# A nanobody against a bacterial anti-sigma factor antagonist

The target was a bacterial anti-sigma factor antagonist, possibly one domain of the full protein.

Target sequence: MAEVKYTFSELLVTGKTNPIKLIALEGILDESNADDFAPKIYEVIEQMPNETSVIIDLEKLSYMNSKSIGYIADYYNKVSAKGGKIIIAKPARNVKETLCVVGLDQMIPFTQTLEEAKLQA

Starting nanobody: QVQLQESGGGLVQAGGSLRLSCAASGRTDSTNLMGWFRQAPGKEREFVAAIFISIGATNYADSVKGRFTISRDNAKNTVYLQMNSLKPEDTAVYYCAALTDEGRRRDYWYWGQGTQVTVSS

Co-folded model of the target and the binder:
Amino acid sequence: MAEVKYTFSELLVTGKTNPIKLIALEGILDESNADDFAPKIYEVIEQMPNETSVIIDLEKLSYMNSKSIGYIADYYNKVSAKGGKIIIAKPARNVKETLCVVGLDQMIPFTQTLEEAKLQA
Amino acid sequence: QVQLQESGGGLVQAGGSLRLSCAASGRTDSTNLMGWFRQAPGKEREFVAAIFISIGATNYADSVKGRFTISRDNAKNTVYLQMNSLKPEDTAVYYCAALTDEGRRRDYWYWGQGTQVTVSS
């Protein structure tokens, strides 16, 4: 079974009512763990106030299967429905390429740094 | 292996509607995404719409949002693209695509043959 490690934290930004939710992922999301992992992100989105932005830091995520990409599209829809923004920071090239093919780059900013992601949140 | 067969293309006047169908056959149990891409003469193939199979989430290119709707009939392994308010710039060959999880952290794209949509002014 592949492993994915995750950290949930909050970033305080001057001038924002709600902290930014930061989700950092490390390892691999594949068919062995994607369905077990996704509910953890849904719970964060469900519990957060309206107009809360989410940054998903993918710097240490080496692989993401097609089902997990579907989950990211759904996270975008749910965060947007609550008036928030979702931003993907530091995706590996292979992960970014797949996300772009399915058009997610038209909706979700991809950034090279966490600082750039904070500015866009 | 997955085989995809498109139908429903044709000639339509601007402002009109068409409904494309894509029937999937073969090994469809590992298909996580089905969608539509299009290619106009002299242009690169571009993303139009996708549906993520297990979760039902959808994604659309900005150029078609509000006009096109992707849907799926699970019982028939068939995906539809309802195209309303068609414009001459929607003229293209429309391709059905499926993204499968082939195991061993490999995802693979299967493509249909394409169906021509021509929108006259």

The site combined a helical face, from Ser66 to Asn77, a largely nonpolar patch around Val101 and Val102, and loops carrying Asp30, Glu31, Tyr63 and Asn65. The nanobody's CDR2 lay along the helix, its CDR3 reached the loops, and framework residues helped cover the valines. Numbering is sequential along each chain and follows no antibody scheme.

All structures and binding effects here were computed, and none was measured in a laboratory. Each round was compared with the parent sequence, the best design up to that point. Substitutions always refer to the nanobody.

## CDR3 and the rim of CDR2

Round 1 introduced Asp107Leu in CDR3, which was predicted to be neutral. The aspartate had hydrogen-bonded to target Tyr63, whereas leucine rested against Tyr63, Asn65, Ser66 and Thr98. Binder Asp101 gained hydrogen bonds to target Ser66, while binder Asn59 lost its bond to the target Val102 backbone. Gains and losses apparently balanced, and the parent sequence stayed.

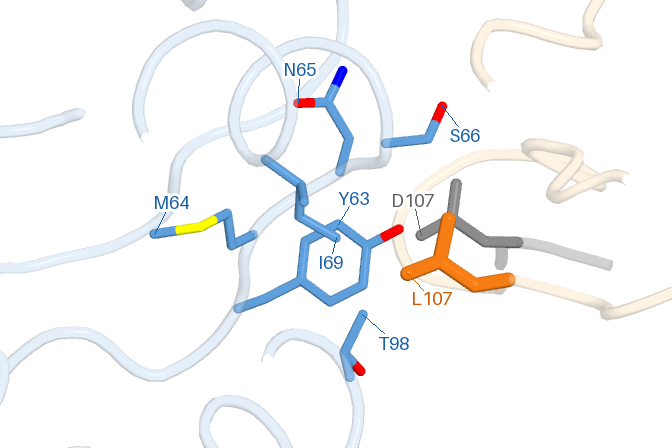
Asp107Leu beside target Tyr63, Asn65, Ser66 and Thr98, with the old side chain gray, the new one orange and target residues blue. Each close-up shows one of several predicted models, with close polar atoms joined by dashes; a bond that most other predictions lack is treated as absent in the text.

Round 2 combined Ser54Val/Gly103Ser/Arg105Lys, and predicted affinity fell sharply. The complex could no longer be modelled with confidence. In the parent sequence, Ser54 only grazed target Lys67 and Gly103 had no stable partner, but Arg105 lay against target Ile28 and Tyr63 and formed a salt bridge with Asp30. Lysine keeps the charge without the flat guanidinium group, although no single substitution could be blamed.

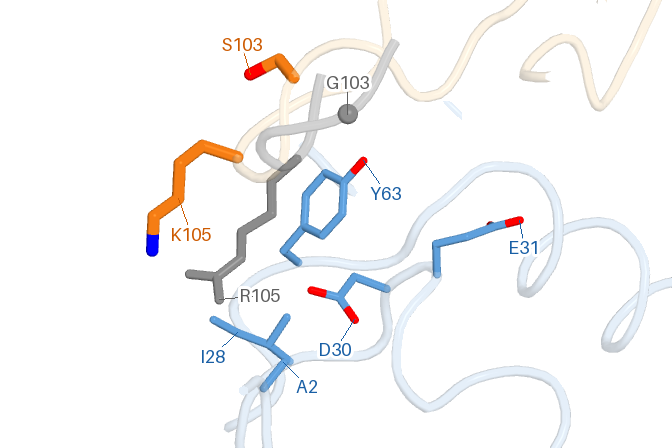
Arg105Lys and Gly103Ser with target Ile28, Asp30, Glu31 and Tyr63.

In round 3, Ser54Asp in CDR2 was predicted to be neutral and was not kept. A glancing contact with target Lys67 became a salt bridge. Such pairs often earn little at an interface's edge, where water competes for both charges.

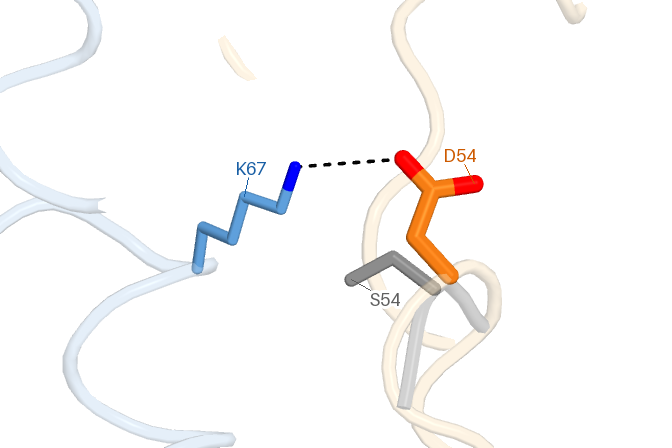
Ser54Asp next to target Lys67.

## Around target Ser66 and the acidic loop

Round 4 brought Thr58Glu/Leu99Arg/Trp109Gln, and predicted affinity fell. Position 58 lost a marginal contact with target Asn77. Arg99 still met target Ser66 and added a hydrogen bond, as did binder Asp101, but binder Asn32 lost its hold on Ser66 and Lys67. Gln109 gave up the tryptophan's packing on target Val101 and Val102. Uncovering those valines was a plausible cost, though it was not tested alone.

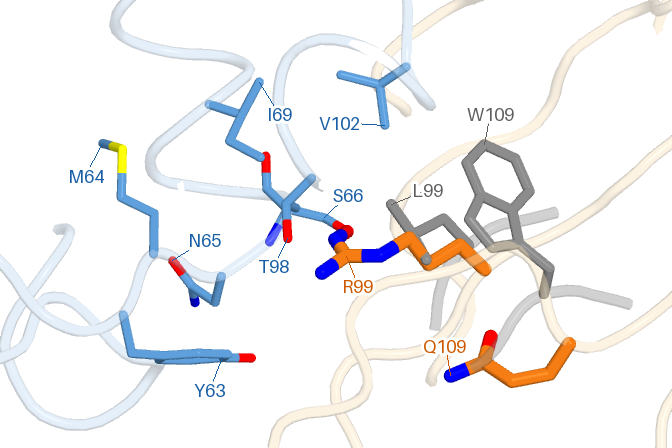
Leu99Arg and Trp109Gln with target Asn65, Ser66, Thr98 and Val102.

Asn32Lys, in round 5, was predicted to be strongly deleterious, and left the binding geometry uncertain. This CDR1 asparagine had hydrogen-bonded to target Ser66 and nestled against Ser66 and Lys67. A long, positive side chain may have been hard to accommodate beside the target's own lysine.

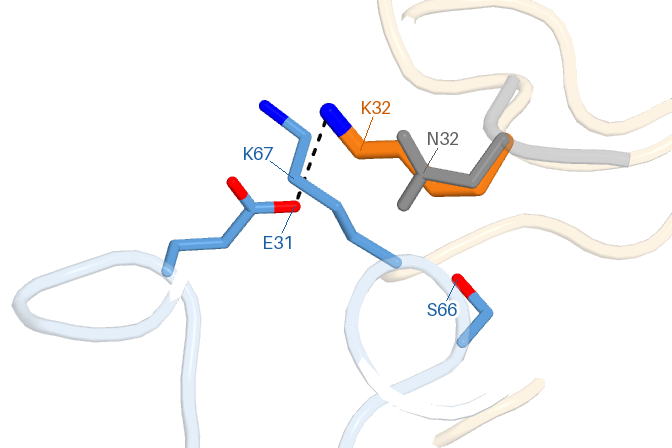
Asn32Lys near target Glu31, Ser66 and Lys67.

With Arg105Ile in round 6, predicted affinity fell. Isoleucine only brushed target Tyr63, losing the Ile28 contact and the Asp30 salt bridge. Binder Arg104 paired with Asp30 instead, without making up the loss. That suggested Arg105 supplied useful reach and packing as well as charge.

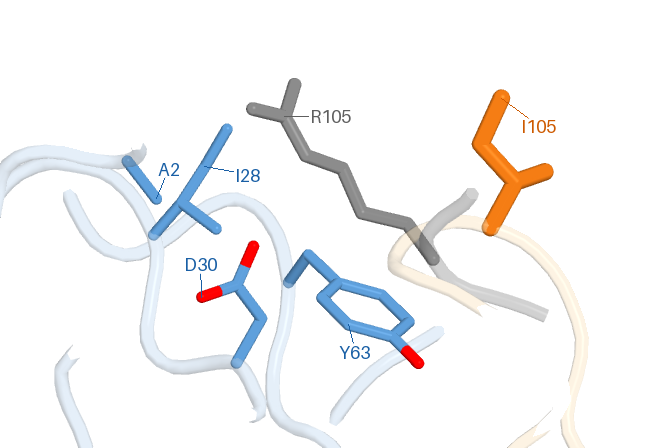
Arg105Ile with target Ile28, Asp30 and Tyr63.

Round 7 tested Ser54Asn/Thr58Leu/Asp101His, together predicted to be neutral. Asn54 settled against target Lys67, and Leu58 remained at the fringe of target Asn77. His101 lay against target Glu31, removing a like-charge pairing but also the aspartate's hydrogen bond to target Asn65. Binder Asn32 and the Arg104 backbone gained hydrogen bonds to Glu31. These additions brought no net predicted gain, and the parent sequence stood.

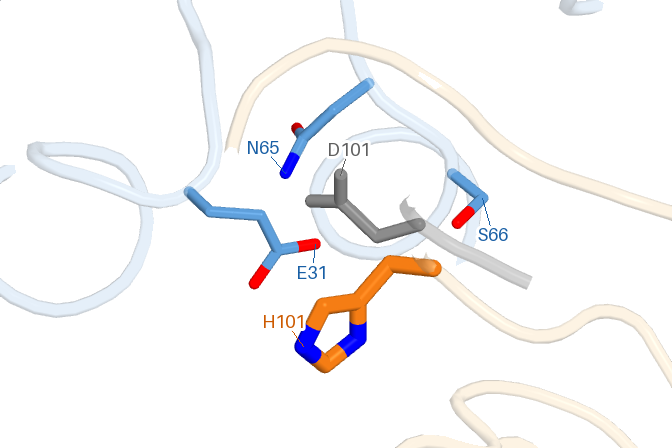
Asp101His among target Glu31, Asn65 and Ser66.

Round 8 combined Asn32His/Asp101Trp/Gly103Asn, and predicted affinity dropped steeply. No reliable arrangement emerged to explain why. Rings had replaced the small side chains that bonded to target Ser66 and Asn65, and a flexible glycine was gone. Crowding and loop strain were both possible.

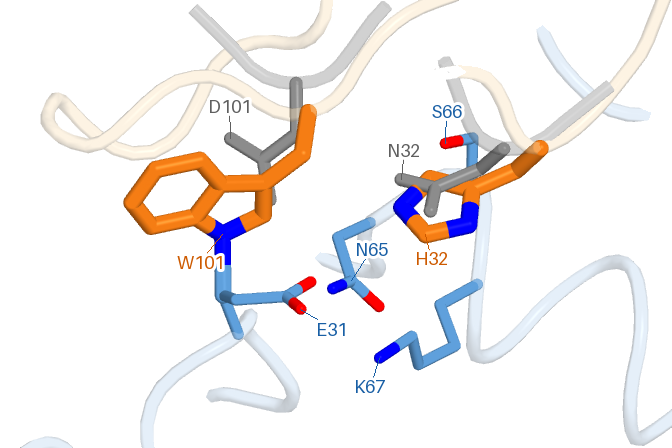
Asn32His and Asp101Trp with target Glu31, Asn65, Ser66 and Lys67.

Round 9 introduced Asp107Glu, and predicted affinity rose. The longer side chain exchanged the bond to target Tyr63 for packing on Asn65 and Ser66 and hydrogen bonds to Ser66's side chain and backbone. Backbone amides at the start of a helix are good partners for a carboxylate. Leucine had also reached Ser66, so the benefit probably came from reach combined with hydrogen bonding. This design became the parent sequence.

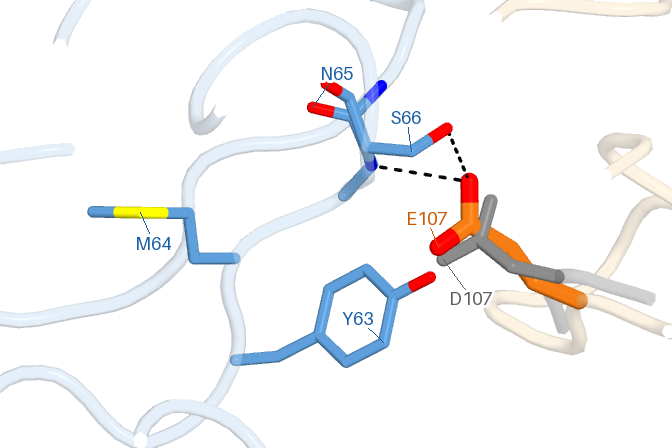
Asp107Glu with target Tyr63, Asn65 and Ser66.

In round 10, Leu99Asp in CDR3 was predicted to be highly deleterious, with no dependable model of the complex. Leucine had sat against target Ser66. Aspartate may have placed a charge where it had to shed water, near a serine already engaged by binder Glu107.

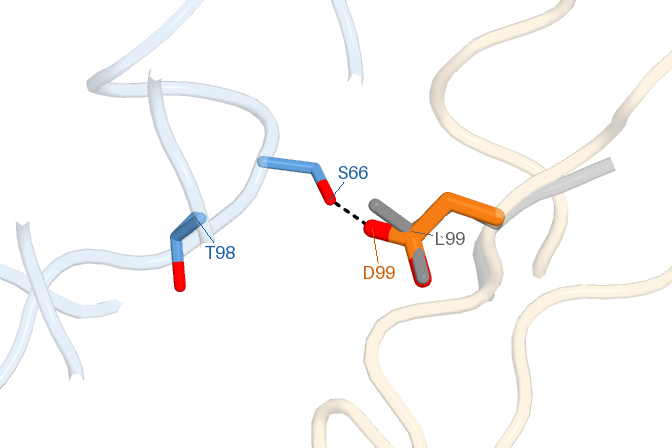
Leu99Asp with target Ser66 and Thr98.

Asn32Gln, in round 11, left predicted affinity essentially unchanged and was set aside. Glutamine lost the hydrogen bond to target Ser66 and only skimmed Ser66 and Lys67, while binder Asp101 picked up a bond to target Asn65. The lost bond thus looked dispensable, and lysine's earlier penalty probably reflected its charge or length.

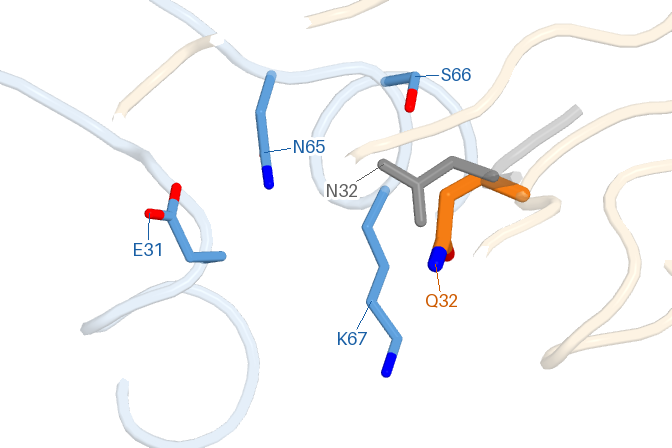
Asn32Gln near target Glu31, Asn65, Ser66 and Lys67.

## CDR2 on the helical face

Round 12 made Phe52Leu, which was predicted to be deleterious. The phenylalanine had spanned target Ile69, Gly70, Ala73 and Val102. Leucine shifted toward Lys67, Gly70 and Tyr71, and binder Leu33 slipped from Val102 to Ser66. Glycine and alanine leave a shallow hollow on a helix, which a broad ring probably filled better.

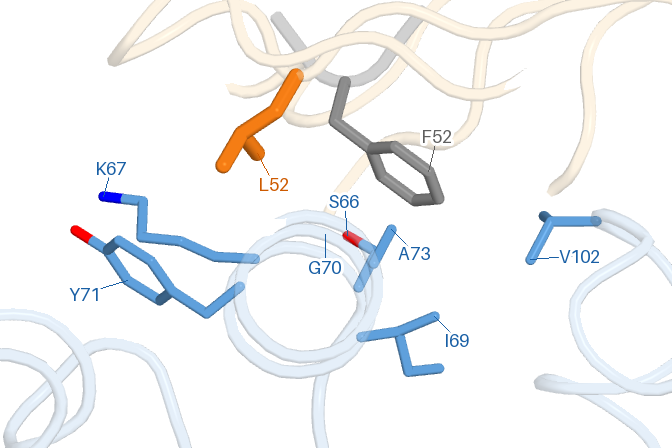
Phe52Leu with target Lys67, Ile69, Gly70, Tyr71, Ala73 and Val102.

With Ile55Val in round 13, predicted affinity rose, and the substitution joined the parent sequence. Valine kept the contacts with target Tyr71 and Asp74 and dropped the one with Gly70. In CDR3, the Arg104 backbone bonded to target Glu31, and Arg105 settled onto Asp30. A smaller residue may have let the nanobody seat better, but the local contacts did not explain the gain.

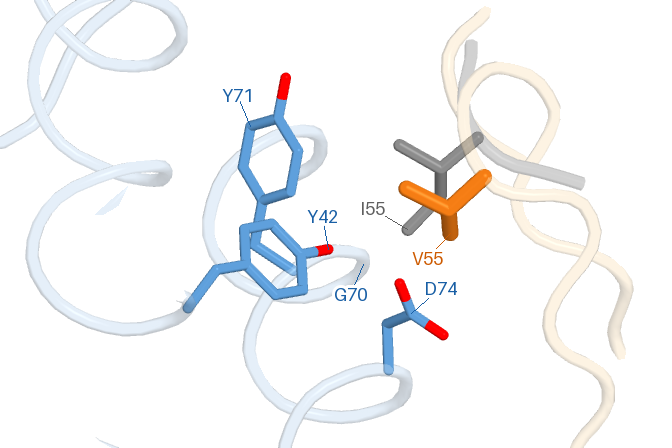
Ile55Val with target Gly70, Tyr71 and Asp74.

## Target Asp30, Glu31 and Lys67

Round 14 combined Ser54Val/Asp101Tyr/Arg104Asp and was predicted to be beneficial. Val54 made firmer contact with target Lys67. Tyr101 lay on target Glu31 without the aspartate's repulsion, and binder Asn32 bonded to that glutamate. Asp104 kept a backbone bond to Glu31 and added packing on target Asp30 and Ser32. Closer fit may have outweighed the like charges now facing each other, binder Asp104 near Asp30 and binder Glu107 near Glu31. No substitution could be credited alone, and all three were carried forward.

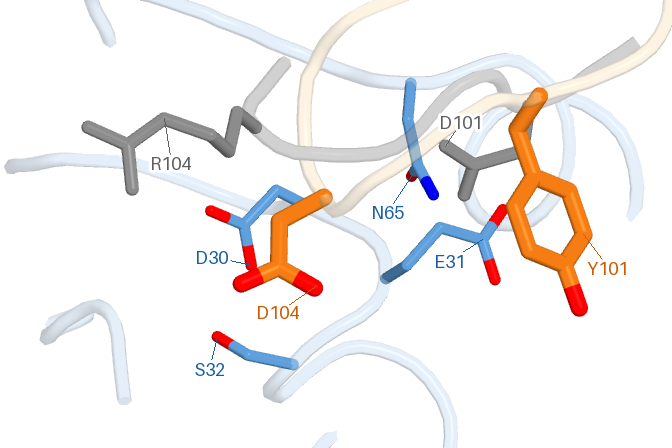
Arg104Asp and Asp101Tyr with target Asp30, Glu31, Ser32 and Asn65.

Round 15 tested Asn32Arg/Val54Ile/Arg105Leu, and predicted affinity fell a long way. Arg32 formed a salt bridge with target Glu31, but lost the Ser66 contacts and brought positive charge close to Lys67. Ile54 made only faint contact with target Lys67 and Tyr71. Leu105 still touched target Asp30 and Tyr63, but lost Ile28 and the salt bridge. The result echoed rounds 5 and 6, without separating the causes.

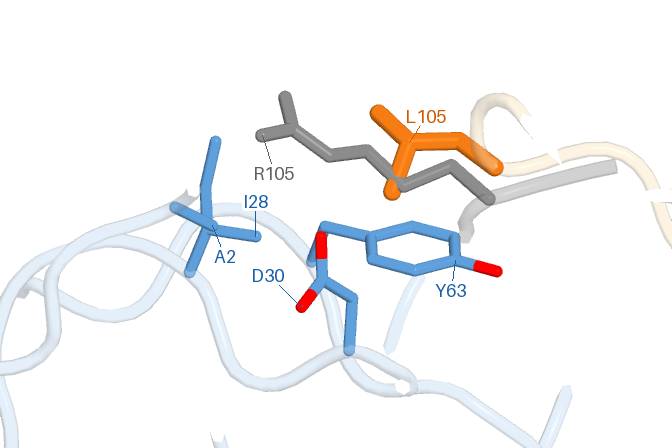
Arg105Leu with target Ile28, Asp30 and Tyr63.

In round 16, Val54Phe was predicted to be neutral, so valine stayed. The ring traded contact with target Lys67 for contact with Tyr71, as might be expected of a permissive rim position.

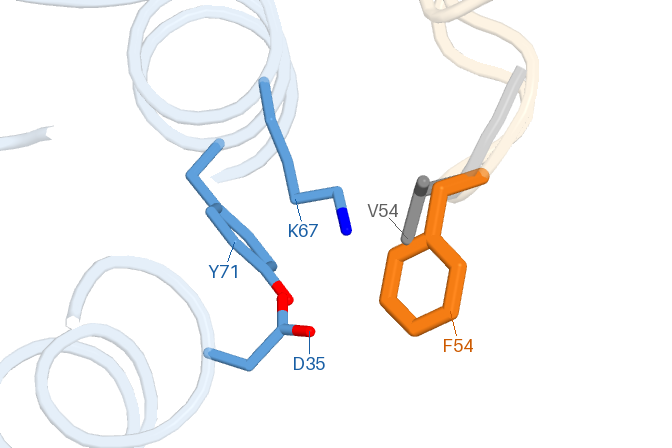
Val54Phe with target Asp35, Lys67 and Tyr71.

Round 17 introduced Asp104Tyr, which made little difference to predicted affinity and was not retained. Tyrosine removed the like-charge pairing with target Asp30, lay across Asp30, Glu31 and Ser32, and preserved the backbone bond to Glu31. That bond may have mattered more than the side chain's charge.

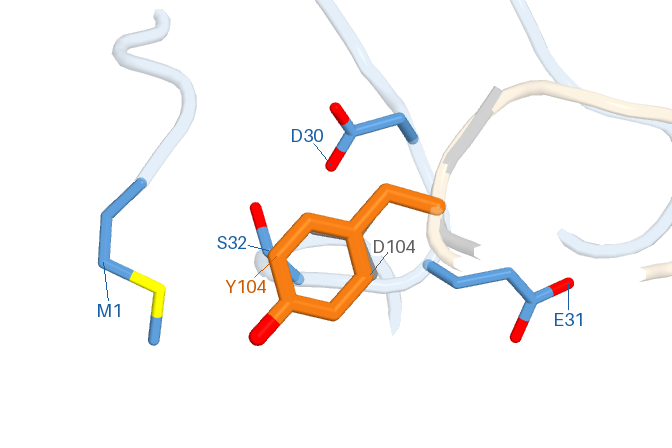
Asp104Tyr with target Asp30, Glu31 and Ser32.

## The interface as a whole

The best design came from round 14 and carried Ser54Val/Ile55Val/Asp101Tyr/Arg104Asp/Asp107Glu. Its predicted affinity was far above that of the starting nanobody, and its interface was modelled with confidence.

Final nanobody: QVQLQESGGGLVQAGGSLRLSCAASGRTDSTNLMGWFRQAPGKEREFVAAIFIVVGATNYADSVKGRFTISRDNAKNTVYLQMNSLKPEDTAVYYCAALTYEGDRREYWYWGQGTQVTVSS

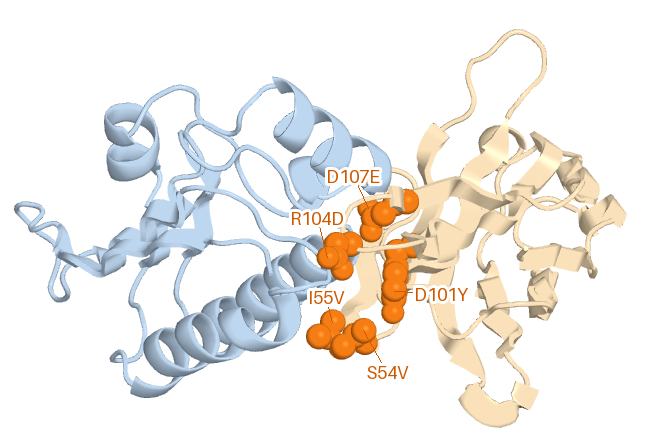
The final complex, with the target pale blue, the nanobody pale orange and side chains that differ from the start shown as orange spheres.

The predictions favored a nonpolar core, with an aromatic ring at binder position 52 over target Ile69, Gly70 and Ala73, and a compact valine at 55 against Tyr71 and Asp74. Binder Leu33, Phe47 and Trp109 covered the target's valine patch, though none was varied alone. Around target Ser66, the favored binder residues were glutamate at 107, leucine at 99 and an uncharged amide at 32. Binder position 105 favored arginine, which reached target Ile28 and Tyr63 while pairing with Asp30.

Binder positions 54 and 104 accepted varied side chains, and tyrosine at 101 was supported only in combination. The predictions argued against positive charge at binder position 32, an acid at 99, a smaller aliphatic residue at 52 and an aliphatic replacement for Arg105. Adding a salt bridge or removing a like-charge pair at the rim was not, by itself, enough to raise predicted affinity.